A binder for this bacterial toxin has to recognize two kinds of surface at once. The site offers a nonpolar patch on strands and an adjoining helix, bordered by glycine-rich loops that present backbone polar groups and arginine side chains. The chemical problem is to cover the first while supplying partners for the second.

The target sequence is: MASTGVHPRVCLRHPELSEDDVLAAWKGVIASSPRLQKDRDEYVAVGFDGNGRLLEMVAVRGANGHWLIYHAMTPPSARTLGELGMGR

The starting design, an 89-residue minibinder, is: DEDEEAREDAIAIVVRAAYEIVKEGREDVKKGLIRFVHNNLGDLSEDEFEREVRRILRSNREARLEFASDPAEVLEFLREAFRAAKRER

A model of the two together, with the target as the first chain:
Amino acid sequence: MASTGVHPRVCLRHPELSEDDVLAAWKGVIASSPRLQKDRDEYVAVGFDGNGRLLEMVAVRGANGHWLIYHAMTPPSARTLGELGMGR
Amino acid sequence: DEDEEAREDAIAIVVRAAYEIVKEGREDVKKGLIRFVHNNLGDLSEDEFEREVRRILRSNREARLEFASDPAEVLEFLREAFRAAKRER
Repeated sequence: MASTGVHPRVCLRHPELSEDDVLAAWKGVIASSPRLQKDRDEYVAVGFDGNGRLLEMVAVRGANGHWLIYHAMTPPSARTLGELGMGR
Repeated sequence: DEDEEAREDAIAIVVRAAYEIVKEGREDVKKGLIRFVHNNLGDLSEDEFEREVRRILRSNREARLEFASDPAEVLEFLREAFRAAKRER
């Protein structure tokens, strides 16, 4: 059974976010895209956190199938929206 | 100018989320969408909101984006979602 964790640095860097907010946004992902990485399985995604905020997230999937979200912020950057085909 | 860009981003987000709900069956994200509309687009009138949605749908179709299909269904869903967002307390 795969699990999803939130790296401690996320909430340290973005104290307006809780781990629960990030996990809710992960469950509510509306768009995601893989990044081209040689040594890891990395995805950028956006999802609603249950408080009416859209969060951008970056996560890696480990060899064991577990996810680690190591970046999250709100609102999403223009770069992230562009990567997901949602930008101007 | 920054406010205009933020509004355009918010409308594009809303259109994409509506597509996921309507075409991909993602009813699980509907509540989050309504709250997002309430928080970020609540100062728009219904007419202003629809105008912006139509503009984004047209732009997405001109760019031939996958999630630009069935614009009438997306628009009708968003009309209802916007009304629901106005009732949010």

None of these binders has been made or assayed, so all structures and binding effects are computed.

At the outset, binder helix 1 lays Ile13 against the toxin's Phe48, Leu54, Leu81 and Met86, while its Glu5 and Asp9 form salt bridges with the toxin's Arg88. Helix 2 brings Leu33 and Phe36 to the same Phe48, and its Arg35 and Asn39 hydrogen bond to the target backbone at Gly50 and Asn51. Every mutation is in the binder, and each mutant is built on and compared with the baseline, the best design so far.

With p.Gly32Met/p.Leu33Ile, predicted binding drops sharply. In helix 2, Gly32 only grazes the toxin's Phe48 and Gly52, whereas methionine presses against its Phe48 and Gly50. Ile33 keeps leucine's contact with that phenylalanine. Added bulk may hold the helix off the surface, although the branched isoleucine could share the blame.

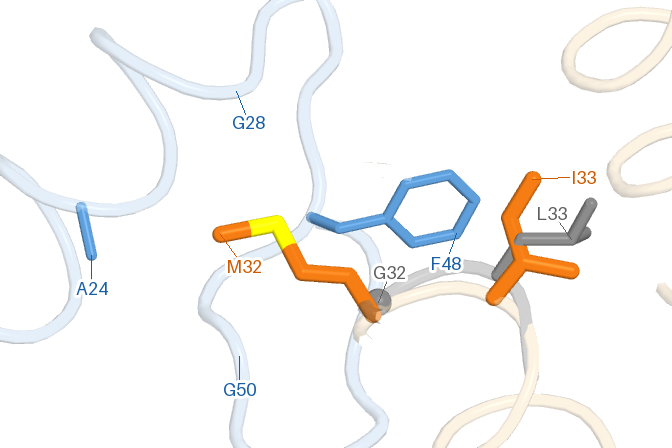
The p.Gly32Met/p.Leu33Ile mutant near target Gly28, Phe48 and Gly50, with old side chains gray, new ones orange and target residues blue. Only one of the repeated predictions is pictured each time, with dashes for its possible hydrogen bonds; the discussion ignores those that don't recur across predictions.

The pair p.Glu5Trp/p.Gly32Phe yields a much looser binder in the model. Tryptophan trades the salt bridge to the toxin's Arg88 for contacts with its Leu54, Pro75 and Pro76. Phe32 meets target Phe48 and Gly50, but binder Leu33 loses target Phe48 and binder Phe36 loses target Leu54. The new rings seem to displace existing packing, though their effects cannot be separated here.

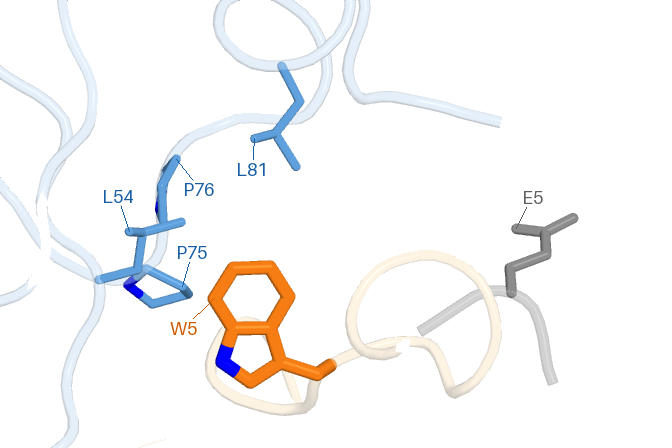
The p.Glu5Trp site near target Leu54, Pro75, Pro76 and Leu81, with the old binder laid onto the new pose.

For p.Ala17Gly, the prediction is a gain in affinity. The helix 1 alanine touches the toxin's Ile30 and Phe48, while glycine just brushes Ile30. Elsewhere, binder Phe36 reaches target Arg53, and binder Asn40 hydrogen bonds to the backbone of target Gly52. Removing a methyl group plausibly lets the helices settle more favorably. Gly17 enters the baseline.

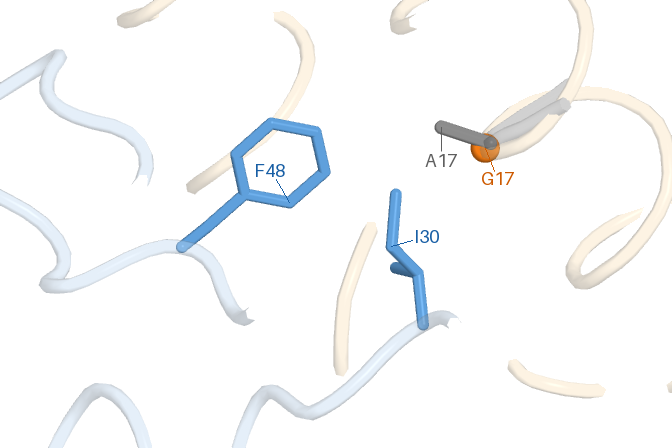
The p.Ala17Gly site beside target Ile30 and Phe48.

On introducing p.Leu33Phe/p.Arg35Lys, modelled binding holds steady. Phenylalanine takes over leucine's contact with the toxin's Phe48, and lysine preserves the hydrogen bond to its Gly50 backbone while also touching Asn51. The bond to target Gly52 passes from binder Asn40 to Asn39. Each replacement appears to do its predecessor's job, and neither is retained.

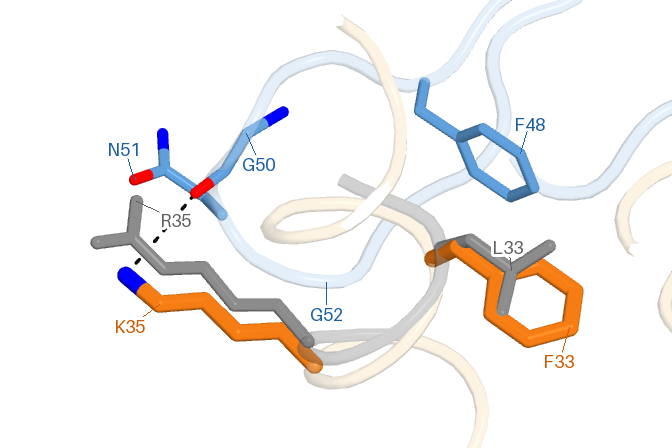
The p.Leu33Phe/p.Arg35Lys mutant with target Phe48, Gly50, Asn51 and Gly52.

The combination p.Ile13Leu/p.Arg26Asp gives a binder expected to be far weaker. Where Ile13 spans the toxin's Phe48, Leu54 and Met86, leucine reaches only Leu54. In the binder's loop, Arg26 hydrogen bonds to the backbone of target Lys27 and Val29, and aspartate substitutes a salt bridge with Lys27. Either loss could be responsible, but the shrunken contact at position 13 shows that isomeric side chains need not pack alike.

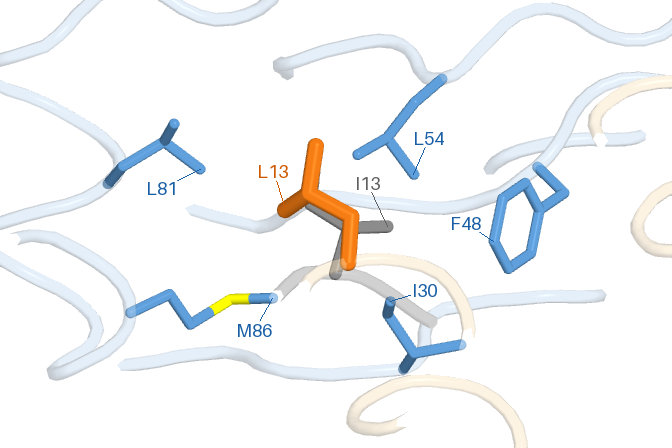
The p.Ile13Leu site among target Ile30, Phe48, Leu54, Leu81 and Met86.

For p.Glu5Leu/p.Leu33Met, the forecast is little change in affinity. Leu5 touches the toxin's Pro75, and both Glu5 and Asp9 of the binder lose their salt bridges to its Arg88. Met33 maintains the contact with target Phe48. These ion pairs therefore look dispensable in this setting, perhaps because water competes for exposed charges. The baseline stands.

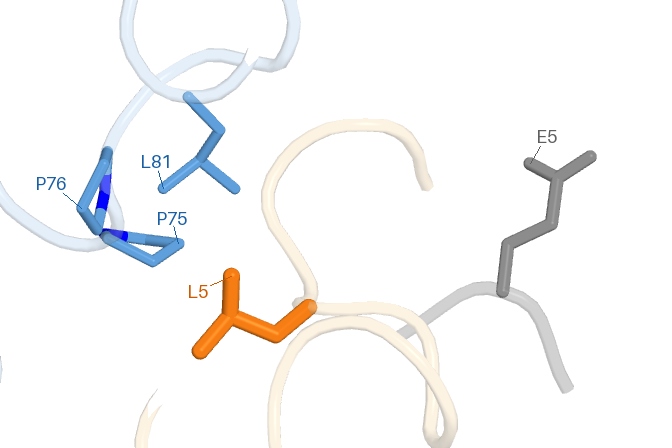
The p.Glu5Leu site near target Pro75, Pro76 and Leu81, with the old binder laid onto the new pose.

With p.Arg16Tyr/p.Phe36Lys, computed binding falls steeply. In the baseline, Arg16 touches the toxin's Met86 and hydrogen bonds to its Leu84 backbone, while Phe36 covers its Phe48, Gly52, Arg53 and Leu54. The mutant cannot be placed reliably, so its contacts are unknown. Putting a charge where a ring covers nonpolar surface is a likely cause, although Tyr16 may contribute.

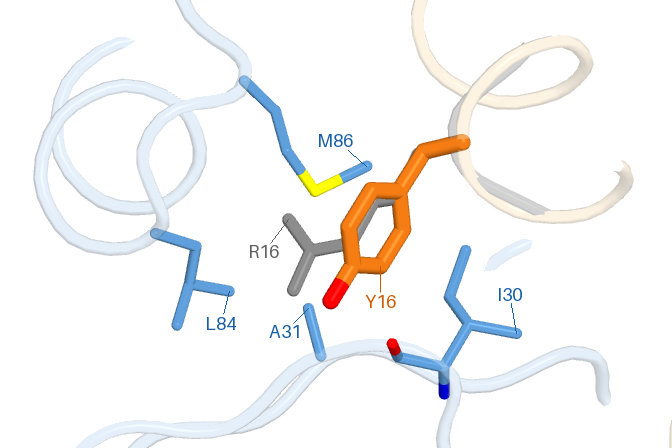
The p.Arg16Tyr site near target Ile30, Ala31, Leu84 and Met86, with the mutant laid onto the earlier design's pose.

Applied alone, p.Gly32Pro produces a much looser predicted complex. Proline makes fuller contact with the toxin's Phe48 than glycine does, but it adds bulk and lacks the amide hydrogen that a helix needs. Methionine, phenylalanine and proline here all accompany large losses, suggesting that helix 2 needs room at this point, though only proline is examined by itself.

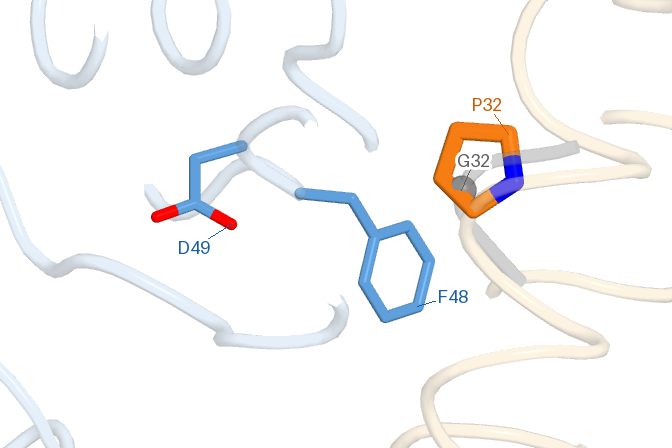
The p.Gly32Pro site beside target Phe48 and Asp49.

The pair p.Glu8Leu/p.Arg35Met registers as roughly neutral for predicted affinity. Leucine leans on the toxin's Arg88, which Glu8 scarcely reaches. Methionine gives up the hydrogen bond to the target's Gly50 backbone and instead lies along Gly50 and Asn51. Nonpolar contact may compensate for the lost bond, and the baseline is unchanged.

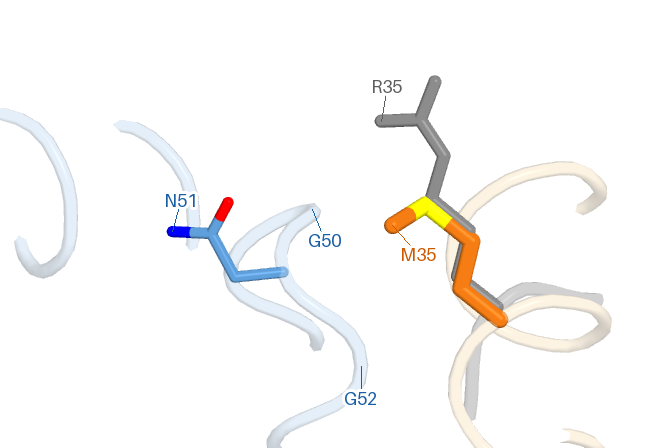
The p.Arg35Met site along target Gly50, Asn51 and Gly52.

With p.Arg16Val/p.Asn39Arg, binding rises in the model. Valine keeps the contact with the toxin's Met86 but forfeits the hydrogen bond to its Leu84. Arg39 preserves asparagine's bond to the target's Asn51 backbone and extends its contact from Gly52 to Arg53. Like charges now lie close together, but guanidinium groups can stack, which may ease the repulsion. Both mutations are carried forward, with their separate contributions unresolved.

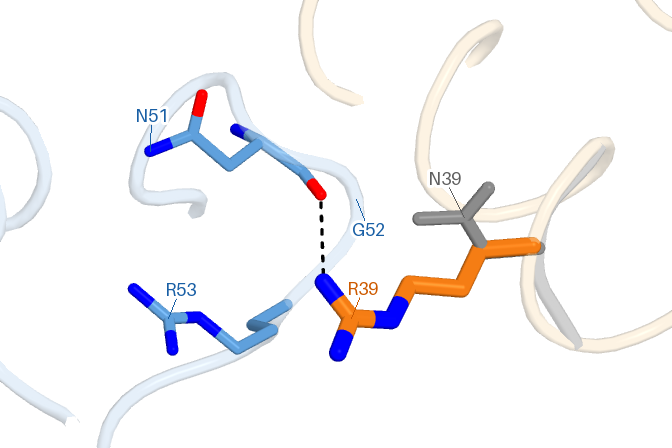
The p.Asn39Arg site next to target Asn51, Gly52 and Arg53.

The mutant p.Arg35Asn/p.Arg64Thr is computed to bind more loosely. Asn35 still hydrogen bonds to the toxin's Gly50, but in the binder's later loop, Thr64 loses arginine's contact with target Gly85. Neighboring loop residues gain bonds to the target backbone at Gly85 and Met86, while binder Glu5 and Glu8 loosen their hold on target Arg88. Since position 35 keeps its bond, shortening Arg64 is a reasonable but unproven suspect.

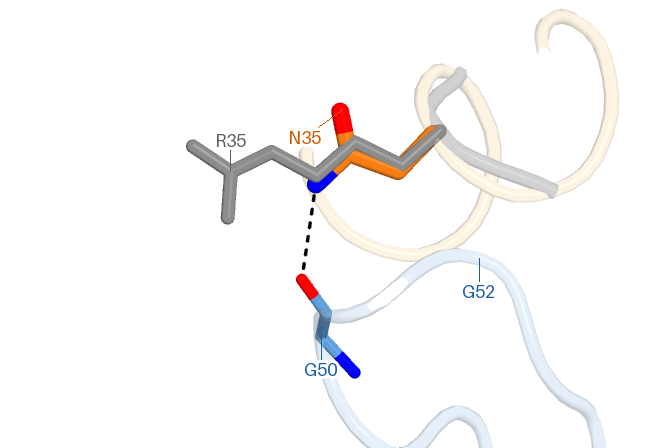
The p.Arg35Asn site near target Gly50 and Gly52.

For p.Val29Asp/p.Arg39Lys, a large loss of affinity is predicted. The binder's Val29, in helix 2, rests on the toxin's Gly28 and Ile30, whereas aspartate hardly meets Gly28. Lys39 touches target Gly52 but loses both Arg53 and the hydrogen bond to Asn51. Thus one mutation puts charge against nonpolar surface, while the other conserves charge without reproducing arginine's contacts. Either could be costly.

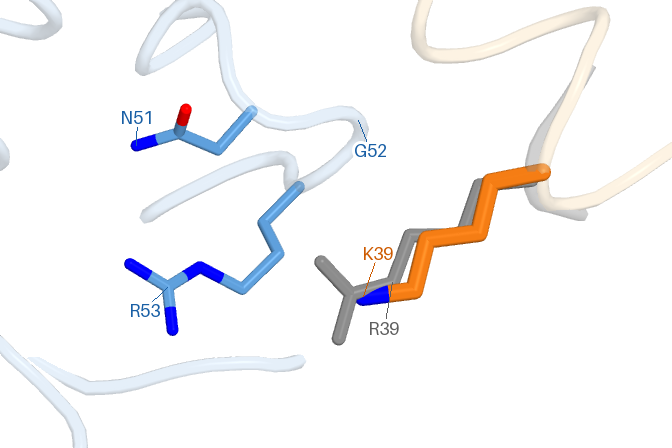
The p.Arg39Lys site facing target Asn51, Gly52 and Arg53.

Under p.Arg39Leu/p.Arg61Asn, modelled binding declines heavily. Leucine cannot hydrogen bond to the toxin's Asn51 and retains only the contact with its Gly52. Binder loop position 61 has no persistent target contact with either side chain, which points toward position 39 as the source, although an effect on the loop remains possible.

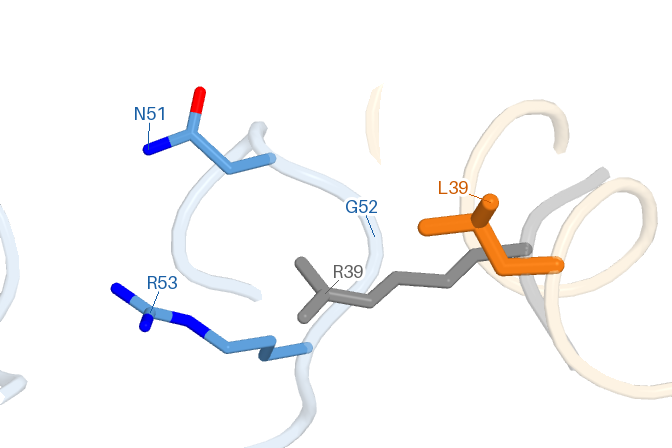
The p.Arg39Leu site with target Asn51, Gly52 and Arg53.

By itself, p.Glu5Trp yields a looser binder, according to the prediction. Tryptophan again leaves the toxin's Arg88 for its Leu54, Pro75 and Pro76, and binder Val29 loses target Ile30. Because the earlier leucine mutant gives up the same salt bridge at no apparent cost, the ring's bulk may matter more than the missing charge, perhaps by shifting the binder's seating.

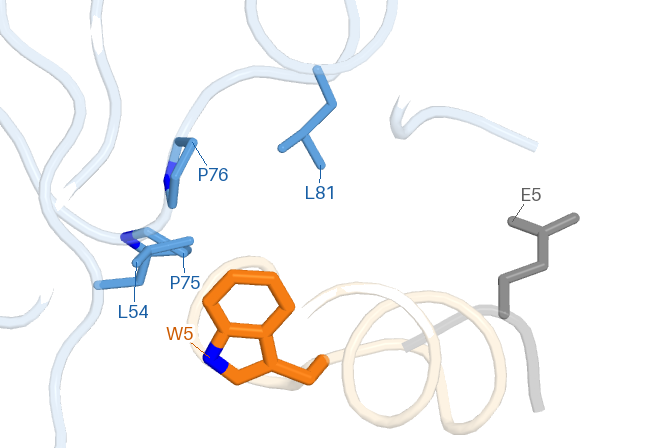
The lone p.Glu5Trp mutation near target Leu54, Pro75, Pro76 and Leu81, with the old binder laid onto the new pose.

For p.Phe36Tyr/p.Glu62His, the model indicates higher affinity. Tyrosine preserves phenylalanine's contacts with the toxin's Phe48, Gly52, Arg53 and Leu54. His62 lies against target Met86, where glutamate has no lasting partner. Binder Ala63 and Arg64 also gain backbone-to-backbone hydrogen bonds with target Gly85, and Arg64 bonds to the backbone of target Ser32. Better docking of this loop may explain the gain, but neither mutation can be credited alone. Both join the baseline.

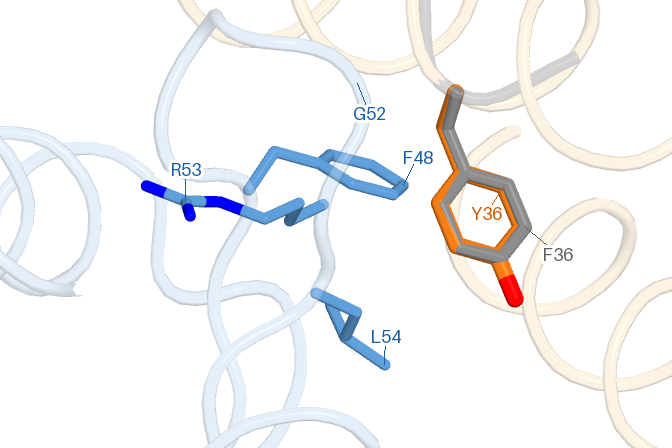
The p.Phe36Tyr site against target Phe48, Gly52, Arg53 and Leu54.

With p.Ala63Arg, predicted binding stays about level. Arginine keeps alanine's main-chain bond to the toxin's Gly85, rests against that residue and adds a hydrogen bond to its Gly82 backbone. The extra contacts bring no evident benefit, perhaps because ordering a flexible side chain offsets them. Ala63 remains.

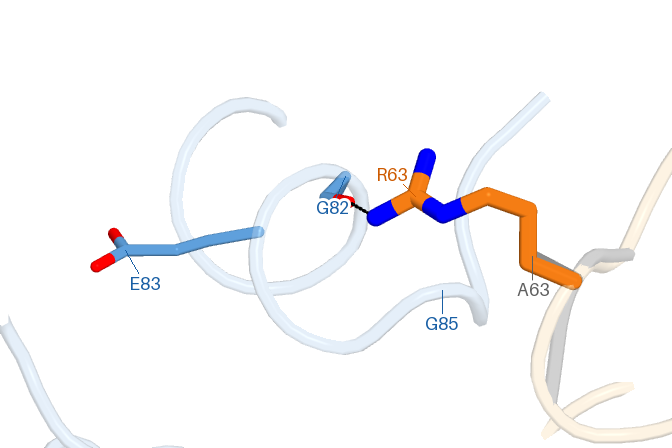
The p.Ala63Arg site near target Gly82, Glu83 and Gly85.

The single mutation p.Arg39Ile yields a far looser binder in the model. No dependable arrangement of the complex emerges, so isoleucine's contacts are unknown, but its side chain cannot supply a hydrogen bond to the toxin's Asn51. Lysine and leucine also lack that bond in their mutants, whereas asparagine and arginine make it, suggesting that it helps anchor helix 2.

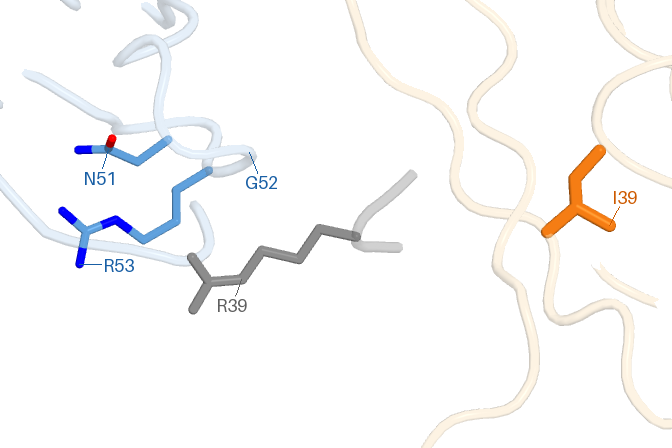
The p.Arg39Ile site near target Asn51, Gly52 and Arg53, with the mutant laid onto the earlier design's pose.

The best design overall is p.Arg16Val/p.Ala17Gly/p.Phe36Tyr/p.Asn39Arg/p.Glu62His. It is predicted to bind far better than the starting design, and its interface is modelled with confidence.

Its sequence is: DEDEEAREDAIAIVVVGAYEIVKEGREDVKKGLIRYVHRNLGDLSEDEFEREVRRILRSNRHARLEFASDPAEVLEFLREAFRAAKRER

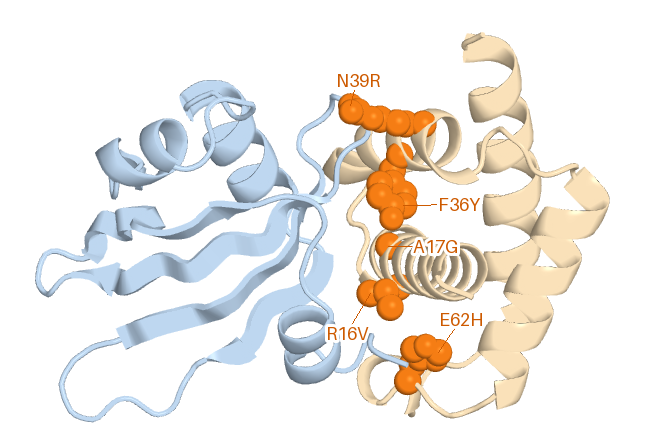
The whole final complex, with the target pale blue, the binder pale orange and side chains that differ from the start as orange spheres.

The predictions favor a binder that covers the toxin's nonpolar patch around Phe48 and Leu54 with isoleucine at position 13, an aromatic ring at 36 and a hydrophobic residue at 33, where leucine, methionine and phenylalanine all appear acceptable. Glycine is preferred at binder positions 17 and 32. At the borders, they favor arginine at 39, bonded to the target's Asn51 backbone, and a loop of His62, Ala63 and Arg64 that engages the target's Gly85 and Met86. Binder Val16, Arg26 and Val29 belong to the favored design, though their individual worth is untested, while positions 8, 35 and 63 seem more permissive. The changes to avoid are bulk or proline at 32, tryptophan at 5, side chains at 39 that lose the hydrogen bond and, on the evidence of paired mutations only, leucine at 13, aspartate at 26 or 29 and lysine at 36.